Designing a minibinder for a Gordonia TY-Chap protein

Our target is a TY-Chap central domain-containing protein from Gordonia, possibly just one domain of it: MANVDAVKSKVQEFLVSNLNNVGLTKDGFTIRNGSAQIFVSVRQWGDKDTLVKFEVPVLFDVPRSPELYEYIAFHASDWVFGTIGLNASDEDPGKVVITLEHSLQGDYLDEPELMEAVRLLAQIGDKIDDELKSQFGGTRFHEDD

We start from this 64-residue binder: MDLLFRLFQAENLEELKERFEELVEYVKEQIEKNPENSKEYERELPKYRRAYEWQRRRLKKEEQ

The two are predicted to dock like this:
Amino acid sequence: MANVDAVKSKVQEFLVSNLNNVGLTKDGFTIRNGSAQIFVSVRQWGDKDTLVKFEVPVLFDVPRSPELYEYIAFHASDWVFGTIGLNASDEDPGKVVITLEHSLQGDYLDEPELMEAVRLLAQIGDKIDDELKSQFGGTRFHEDD
Amino acid sequence: MDLLFRLFQAENLEELKERFEELVEYVKEQIEKNPENSKEYERELPKYRRAYEWQRRRLKKEEQ
């Protein structure tokens, strides 16, 4: 079923109606909020469902440490929207990317639900990148405001 | 045109690499044409590299 295209069109309409400067990506959209860049993708989930996934690269080039791993293990779900996680850096095995991720079922998604998630994740991403940078280092997506 | 979007719109790893190389060459050309503003262009390169790495990671996950 081609629900992905229909949901992607719906998501685009909602984003453009509420936000300026919505960018296009291969599988969805991207929005800047301060130092953060939010990615919204629309994907097939299983045989017949659609997933709307949010990803925020919070910090790049963060040194690996036991302290970082412990923080993530205990605090990843401190927020109502979004879960903080780690991804290995492709170019430096001693470094990680701190990410904020969230998913919504796409087939029945309405405008208020989408826009609440976008706004909250954008606010959280922009807020925590400074807090975590001071604790663990790394570089925000947008450093030259 | 926002040059970051060229990276985020790449369909596969090969296209992404080509677009990133083009973007790097564009920046070098702008530095040569406008030496007075070269620091502004040089500051953008690290952001383009972060965007490249992020899109590369996303494309690799889709292949799995």

The site combines a strand surface around the target's Thr30 and Phe39 with loops bearing Lys26, Phe60, Phe141 and several acidic residues. The binder's first helix meets the Lys26 loop, while its third lays Trp54 across the strands. All the structures and effects we discuss are computed, with predicted interfaces standing in for measurements. Mutations always refer to the binder, and each candidate is built on and compared with the baseline, the best design so far.

We begin with Met1 to Gln, Lys47 to Thr and Arg57 to Ser, which together are predicted to strengthen binding. Thr47 keeps the lysine's contact with the target's Phe141 without placing a positive charge near the target's Arg32. Ser57 gives up salt bridges to the target's Glu55 and Glu101 and a hydrogen bond to its Asn87, while position 1 makes no lasting contact. Relief of repulsion may outweigh those losses, but we cannot separate the mutations. All three enter the baseline.

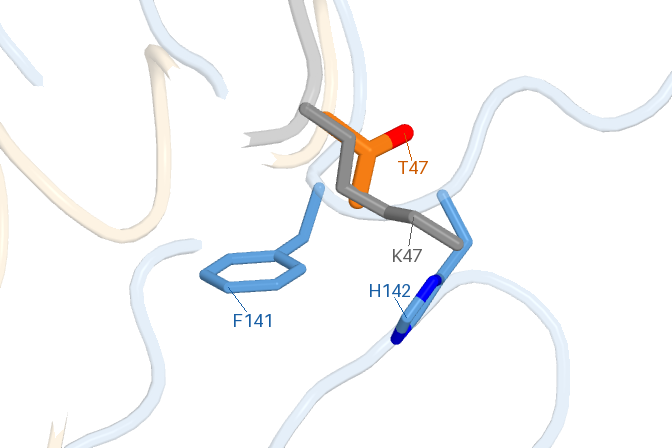
Lys47 to Thr beside the target's Phe141 and His142, with the old side chain gray, the new one orange and target residues blue. Each close-up shows one of several predicted models, with close polar atoms joined by dashes; only those that persist from model to model count as bonds in the text.

Next is Glu53 to Gln, and predicted affinity holds steady. Glutamine removes a negative charge near the target's Asp61 and rests against its Phe60 and Glu91, but loses a hydrogen bond to its Ser89. These effects may cancel. We keep the glutamate.

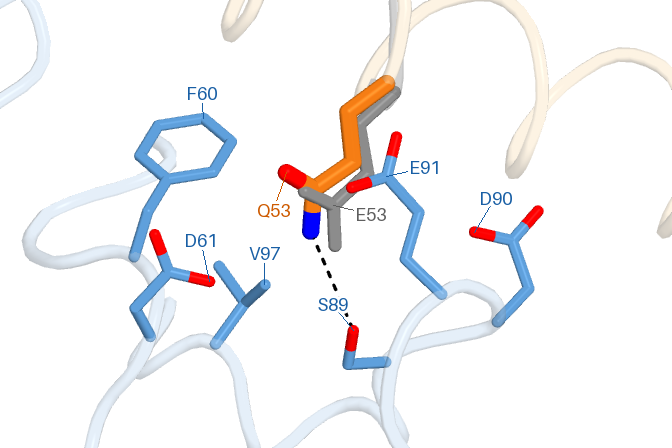
Glu53 to Gln among the target's Phe60, Asp61, Ser89 and Glu91.

Gln55 to Trp is predicted to stabilize the complex. The glutamine only grazes the target's Lys26, whereas the broad indole ring lies against its Thr25 and Phe39. Although the binder's Phe8 loses contact with the target's Phe141, covering this partly nonpolar patch probably more than compensates. Trp55 joins the baseline.

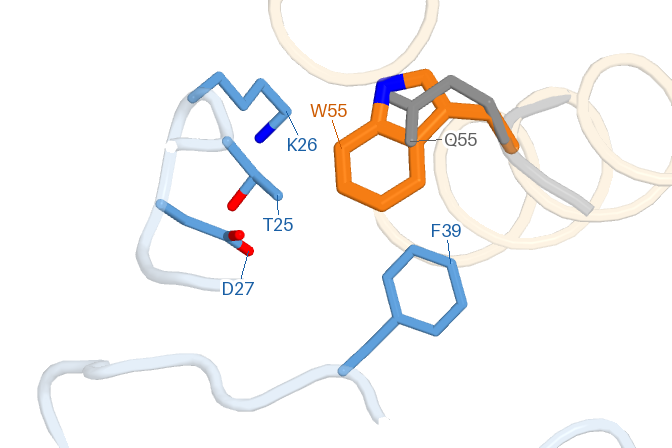
Gln55 to Trp near the target's Thr25, Lys26 and Phe39.

With Phe5 to Tyr, Asn12 to Thr and Pro46 to Gly, predicted affinity rises. Tyrosine preserves the ring's contacts with the target's Gly23 and Thr30 and adds a hydrogen bond to its Gln37. That is the visible gain, but positions 12 and 46, though off the interface, could matter through the binder's shape. We carry all three forward.

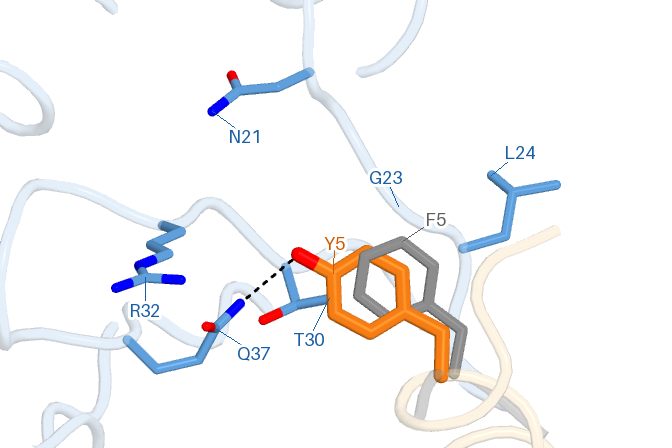
Phe5 to Tyr alongside the target's Gly23, Thr30 and Gln37.

Now take Glu22 to Ala, Val27 to Ala and Arg43 to Asn. Predicted binding stays about the same. The first two sit in the second helix, clear of the target. Asn43 only brushes the acidic tail, where arginine lay against the target's Glu143 and Asp144, while the binder's Lys39 gains a salt bridge to the target's Asp145. The baseline stands.

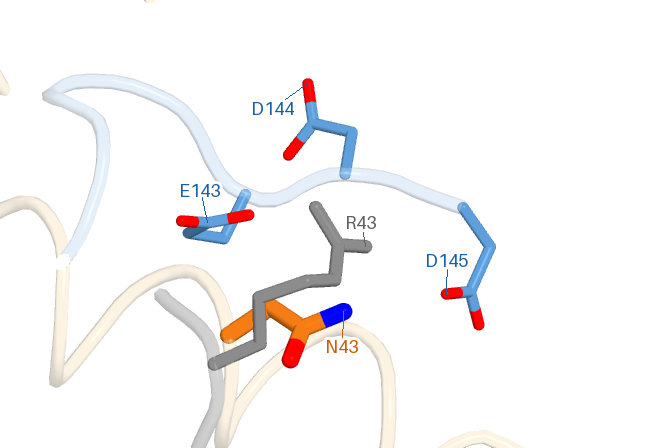
Arg43 to Asn by the target's Glu143, Asp144 and Asp145.

Combining Ala10 to Gln, Ser57 to Tyr and Lys60 to Tyr leaves the predicted stability of the complex essentially unchanged. Tyr57 reaches the target's Asn87 and hydrogen-bonds to it, Tyr60 loses a faint contact with its Asp90, and Gln10, like alanine, just skims its Lys26. An extra hydrogen bond at an edge may bring little, since water can supply one too. None is retained.

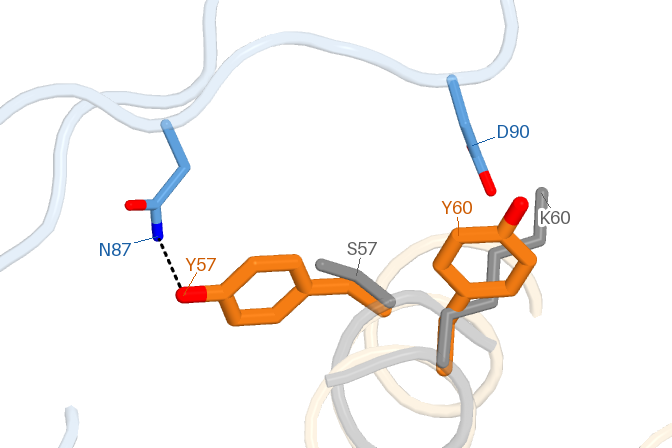
Ser57 to Tyr and Lys60 to Tyr, with the target's Asn87 and Asp90.

Tyr5 to Arg, Ala10 to Ile and Arg50 to Leu are together predicted to weaken binding. Leu50 still touches the target's Phe60, Thr139 and Phe141, but cannot make arginine's hydrogen bonds to the backbone of its Arg140 and Phe141. Arg5 trades the target's Thr30 and Gln37 for hydrogen bonds to its Asn21, and position 10 remains marginal. Losing the backbone bonds is a plausible cause, though position 5 may contribute. We stay with the baseline.

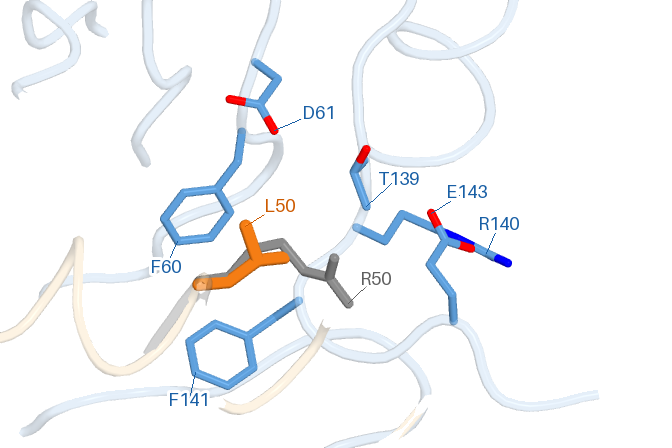
Arg50 to Leu near the target's Phe60, Thr139, Arg140 and Phe141.

For Glu32 to Lys, predicted affinity is about level. Neither side chain engages the target from this spot on the second helix, which probably explains why reversing the charge matters so little. Glu32 remains.

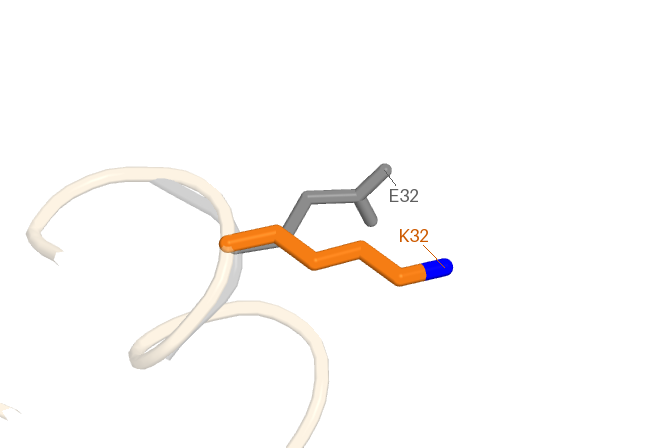
Glu32 to Lys, with no target residue close enough to draw.

Leu3 to Pro has no appreciable effect on predicted binding. Neither residue holds a contact with the target, and proline, usually disruptive within a helix, is often tolerated in its first turn. We leave Leu3 in place.

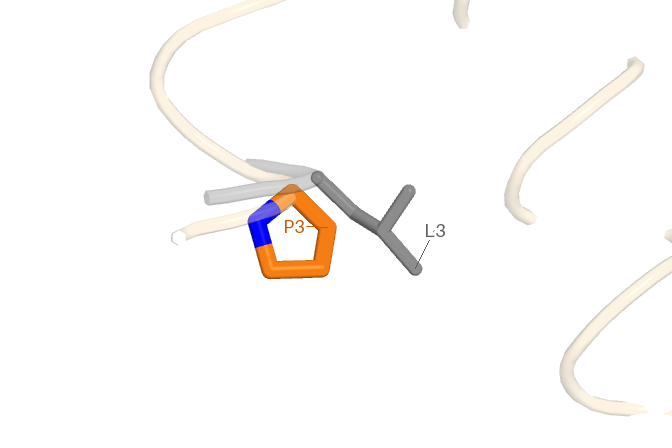
Leu3 to Pro, too far from the target for any of its residues to appear.

The next candidate carries Leu4 to Asp, Phe8 to Tyr and Leu59 to Ile, and its predicted affinity is similar to the baseline's. Tyr8 preserves the ring's contacts with the target's Thr25, Thr30 and Phe39, along with the backbone hydrogen bond to its Lys26. Position 4 remains peripheral, and Ile59 lets go of that lysine with no evident net cost. We do not adopt the set.

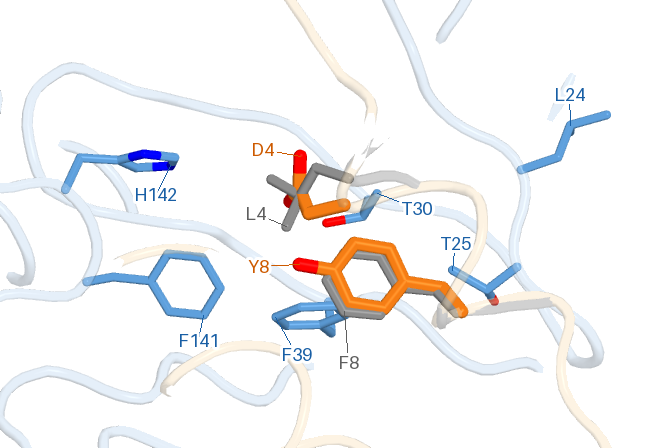
Phe8 to Tyr and Leu4 to Asp, with the target's Thr25, Thr30, Phe39 and Phe141.

Changing Glu18 to Arg neither raises nor lowers predicted affinity appreciably. This is another charge reversal on the second helix, with no lasting target contact before or after. The baseline keeps Glu18.

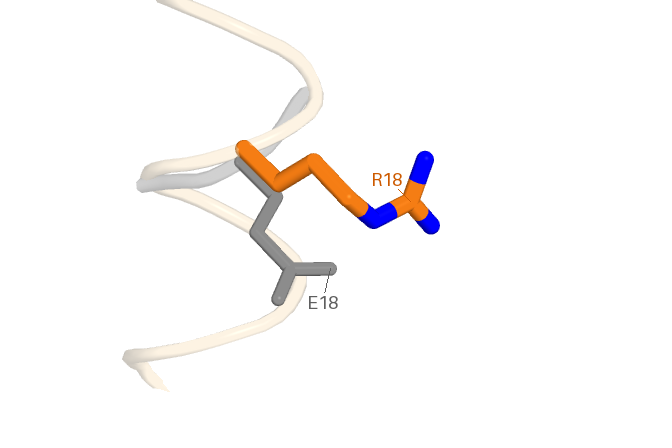
Glu18 to Arg, with no target residue within drawing range.

With Gln9 to Asp, Leu59 to Lys and Glu62 to His, predicted affinity falls sharply. The target's Lys26 loses both its salt bridge to Glu62 and its contact with Leu59, and a new bridge from the binder's Glu11 apparently cannot make up for it. Asp9 only grazes the same loop, and the binder's Tyr5 loses its bond to the target's Gln37. Since Ile59 also lost its contact without much consequence, the missing Glu62 bridge or the newly introduced charges seem likelier causes. We discard all three.

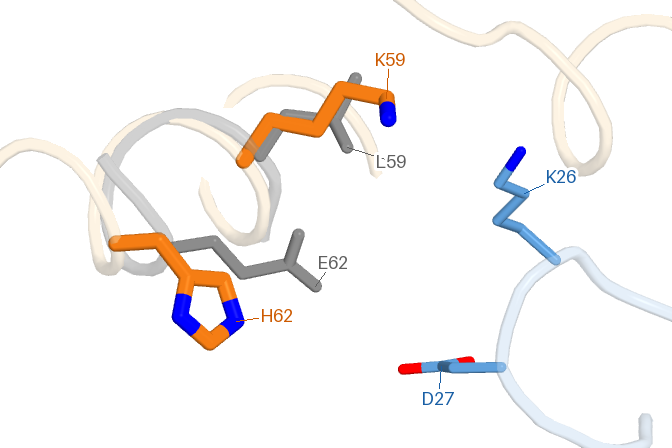
Glu62 to His and Leu59 to Lys beside the target's Lys26 and Asp27.

Phe8 to Thr, Arg43 to Tyr and Ala51 to Leu are jointly predicted to destabilize the complex. Thr8 keeps the backbone bond to the target's Lys26 and adds a hydrogen bond to the backbone of its Leu24, but no longer reaches its Thr30 or Phe39. The binder's Tyr5 also loses its usual partners. Leu51 gains contact with the target's Phe39 and Phe141, while Tyr43 holds only its Asp144. Perhaps the ring at position 8 seats the first helix, although crowding by Leu51 is possible too. The baseline is unchanged.

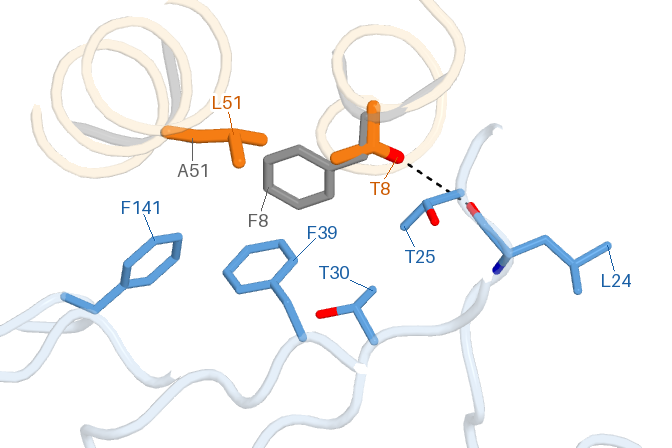
Phe8 to Thr and Ala51 to Leu among the target's Thr25, Thr30, Phe39 and Phe141.

On its own, Arg43 to Asn leaves predicted binding much as it was. Contact with the target's Glu143 and Asp144 disappears, suggesting that this grip on the tail contributes little. With nothing gained, Arg43 stays.

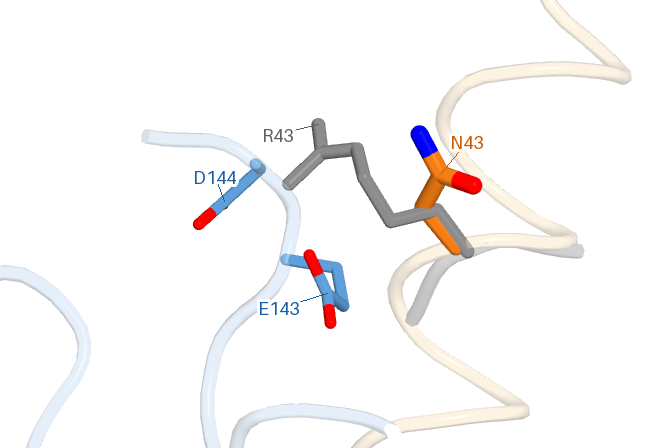
Arg43 to Asn next to the target's Glu143 and Asp144.

When we change Gln9 to Leu, predicted affinity hardly moves. Leucine settles against the target's Leu24 and Thr25, which the baseline's glutamine only brushes. The contacts alone do not explain why this brings no gain. We keep Gln9.

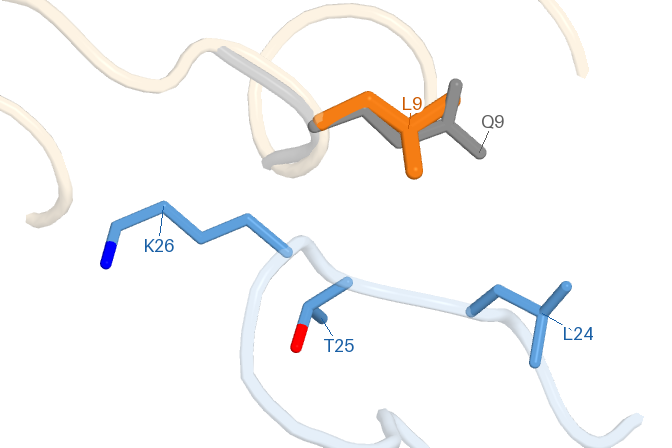
Gln9 to Leu near the target's Leu24, Thr25 and Lys26.

Tyr5 to Asn, Arg43 to Asn and Ala51 to Gly give a complex of about the same predicted stability. Asn5 loses the bond to the target's Gln37 and only skims its Gly23 and Thr30. Asn43 bonds to the target's Asp145, position 51 stays marginal, and the binder's Leu4 gains contact with the target's Phe141. Either these gains compensate or the tyrosine matters less than it appeared to. We retain the baseline.

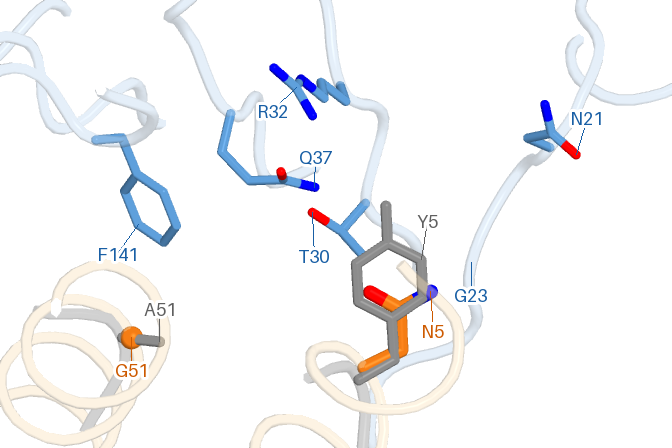
Tyr5 to Asn and Ala51 to Gly, with the target's Gly23, Thr30, Gln37 and Phe141.

The best design overall therefore carries Gln1, Tyr5, Thr12, Gly46, Thr47, Trp55 and Ser57. It has a confidently modelled interface and is predicted to bind far more strongly than the starting design: QDLLYRLFQAETLEELKERFEELVEYVKEQIEKNPENSKEYERELGTYRRAYEWWRSRLKKEEQ

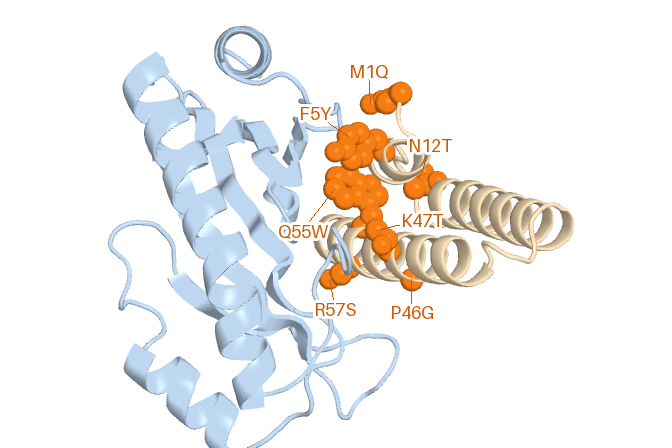
The whole final complex, with the target pale blue, the binder pale orange and side chains that differ from the start as orange spheres.

So what does this target want? The predictions favor aromatic side chains over its strand surface. Tryptophan at binder position 55, against the target's Thr25 and Phe39, is the only gain traced to a single mutation. Phenylalanine or tyrosine suits position 8. Trp54 spans the target's Phe39, Glu55, Pro57, Phe60 and Thr99 and looks central, though it was never varied. Tyrosine fits position 5 but appears replaceable.

Around that core, the predictions favor keeping Arg50, bonded to the target's backbone, and Glu62, paired with the target's Lys26, with neutral threonine at position 47. That evidence comes from grouped mutations. The binder's Arg56 and Arg58 complement acidic target residues but remain untested. The predictions argue against combinations that shrink the ring at position 8, remove the hydrogen bonding at position 50 or strip partners from the target's Lys26, and they show little return from changing the second helix or adding contacts at the rim.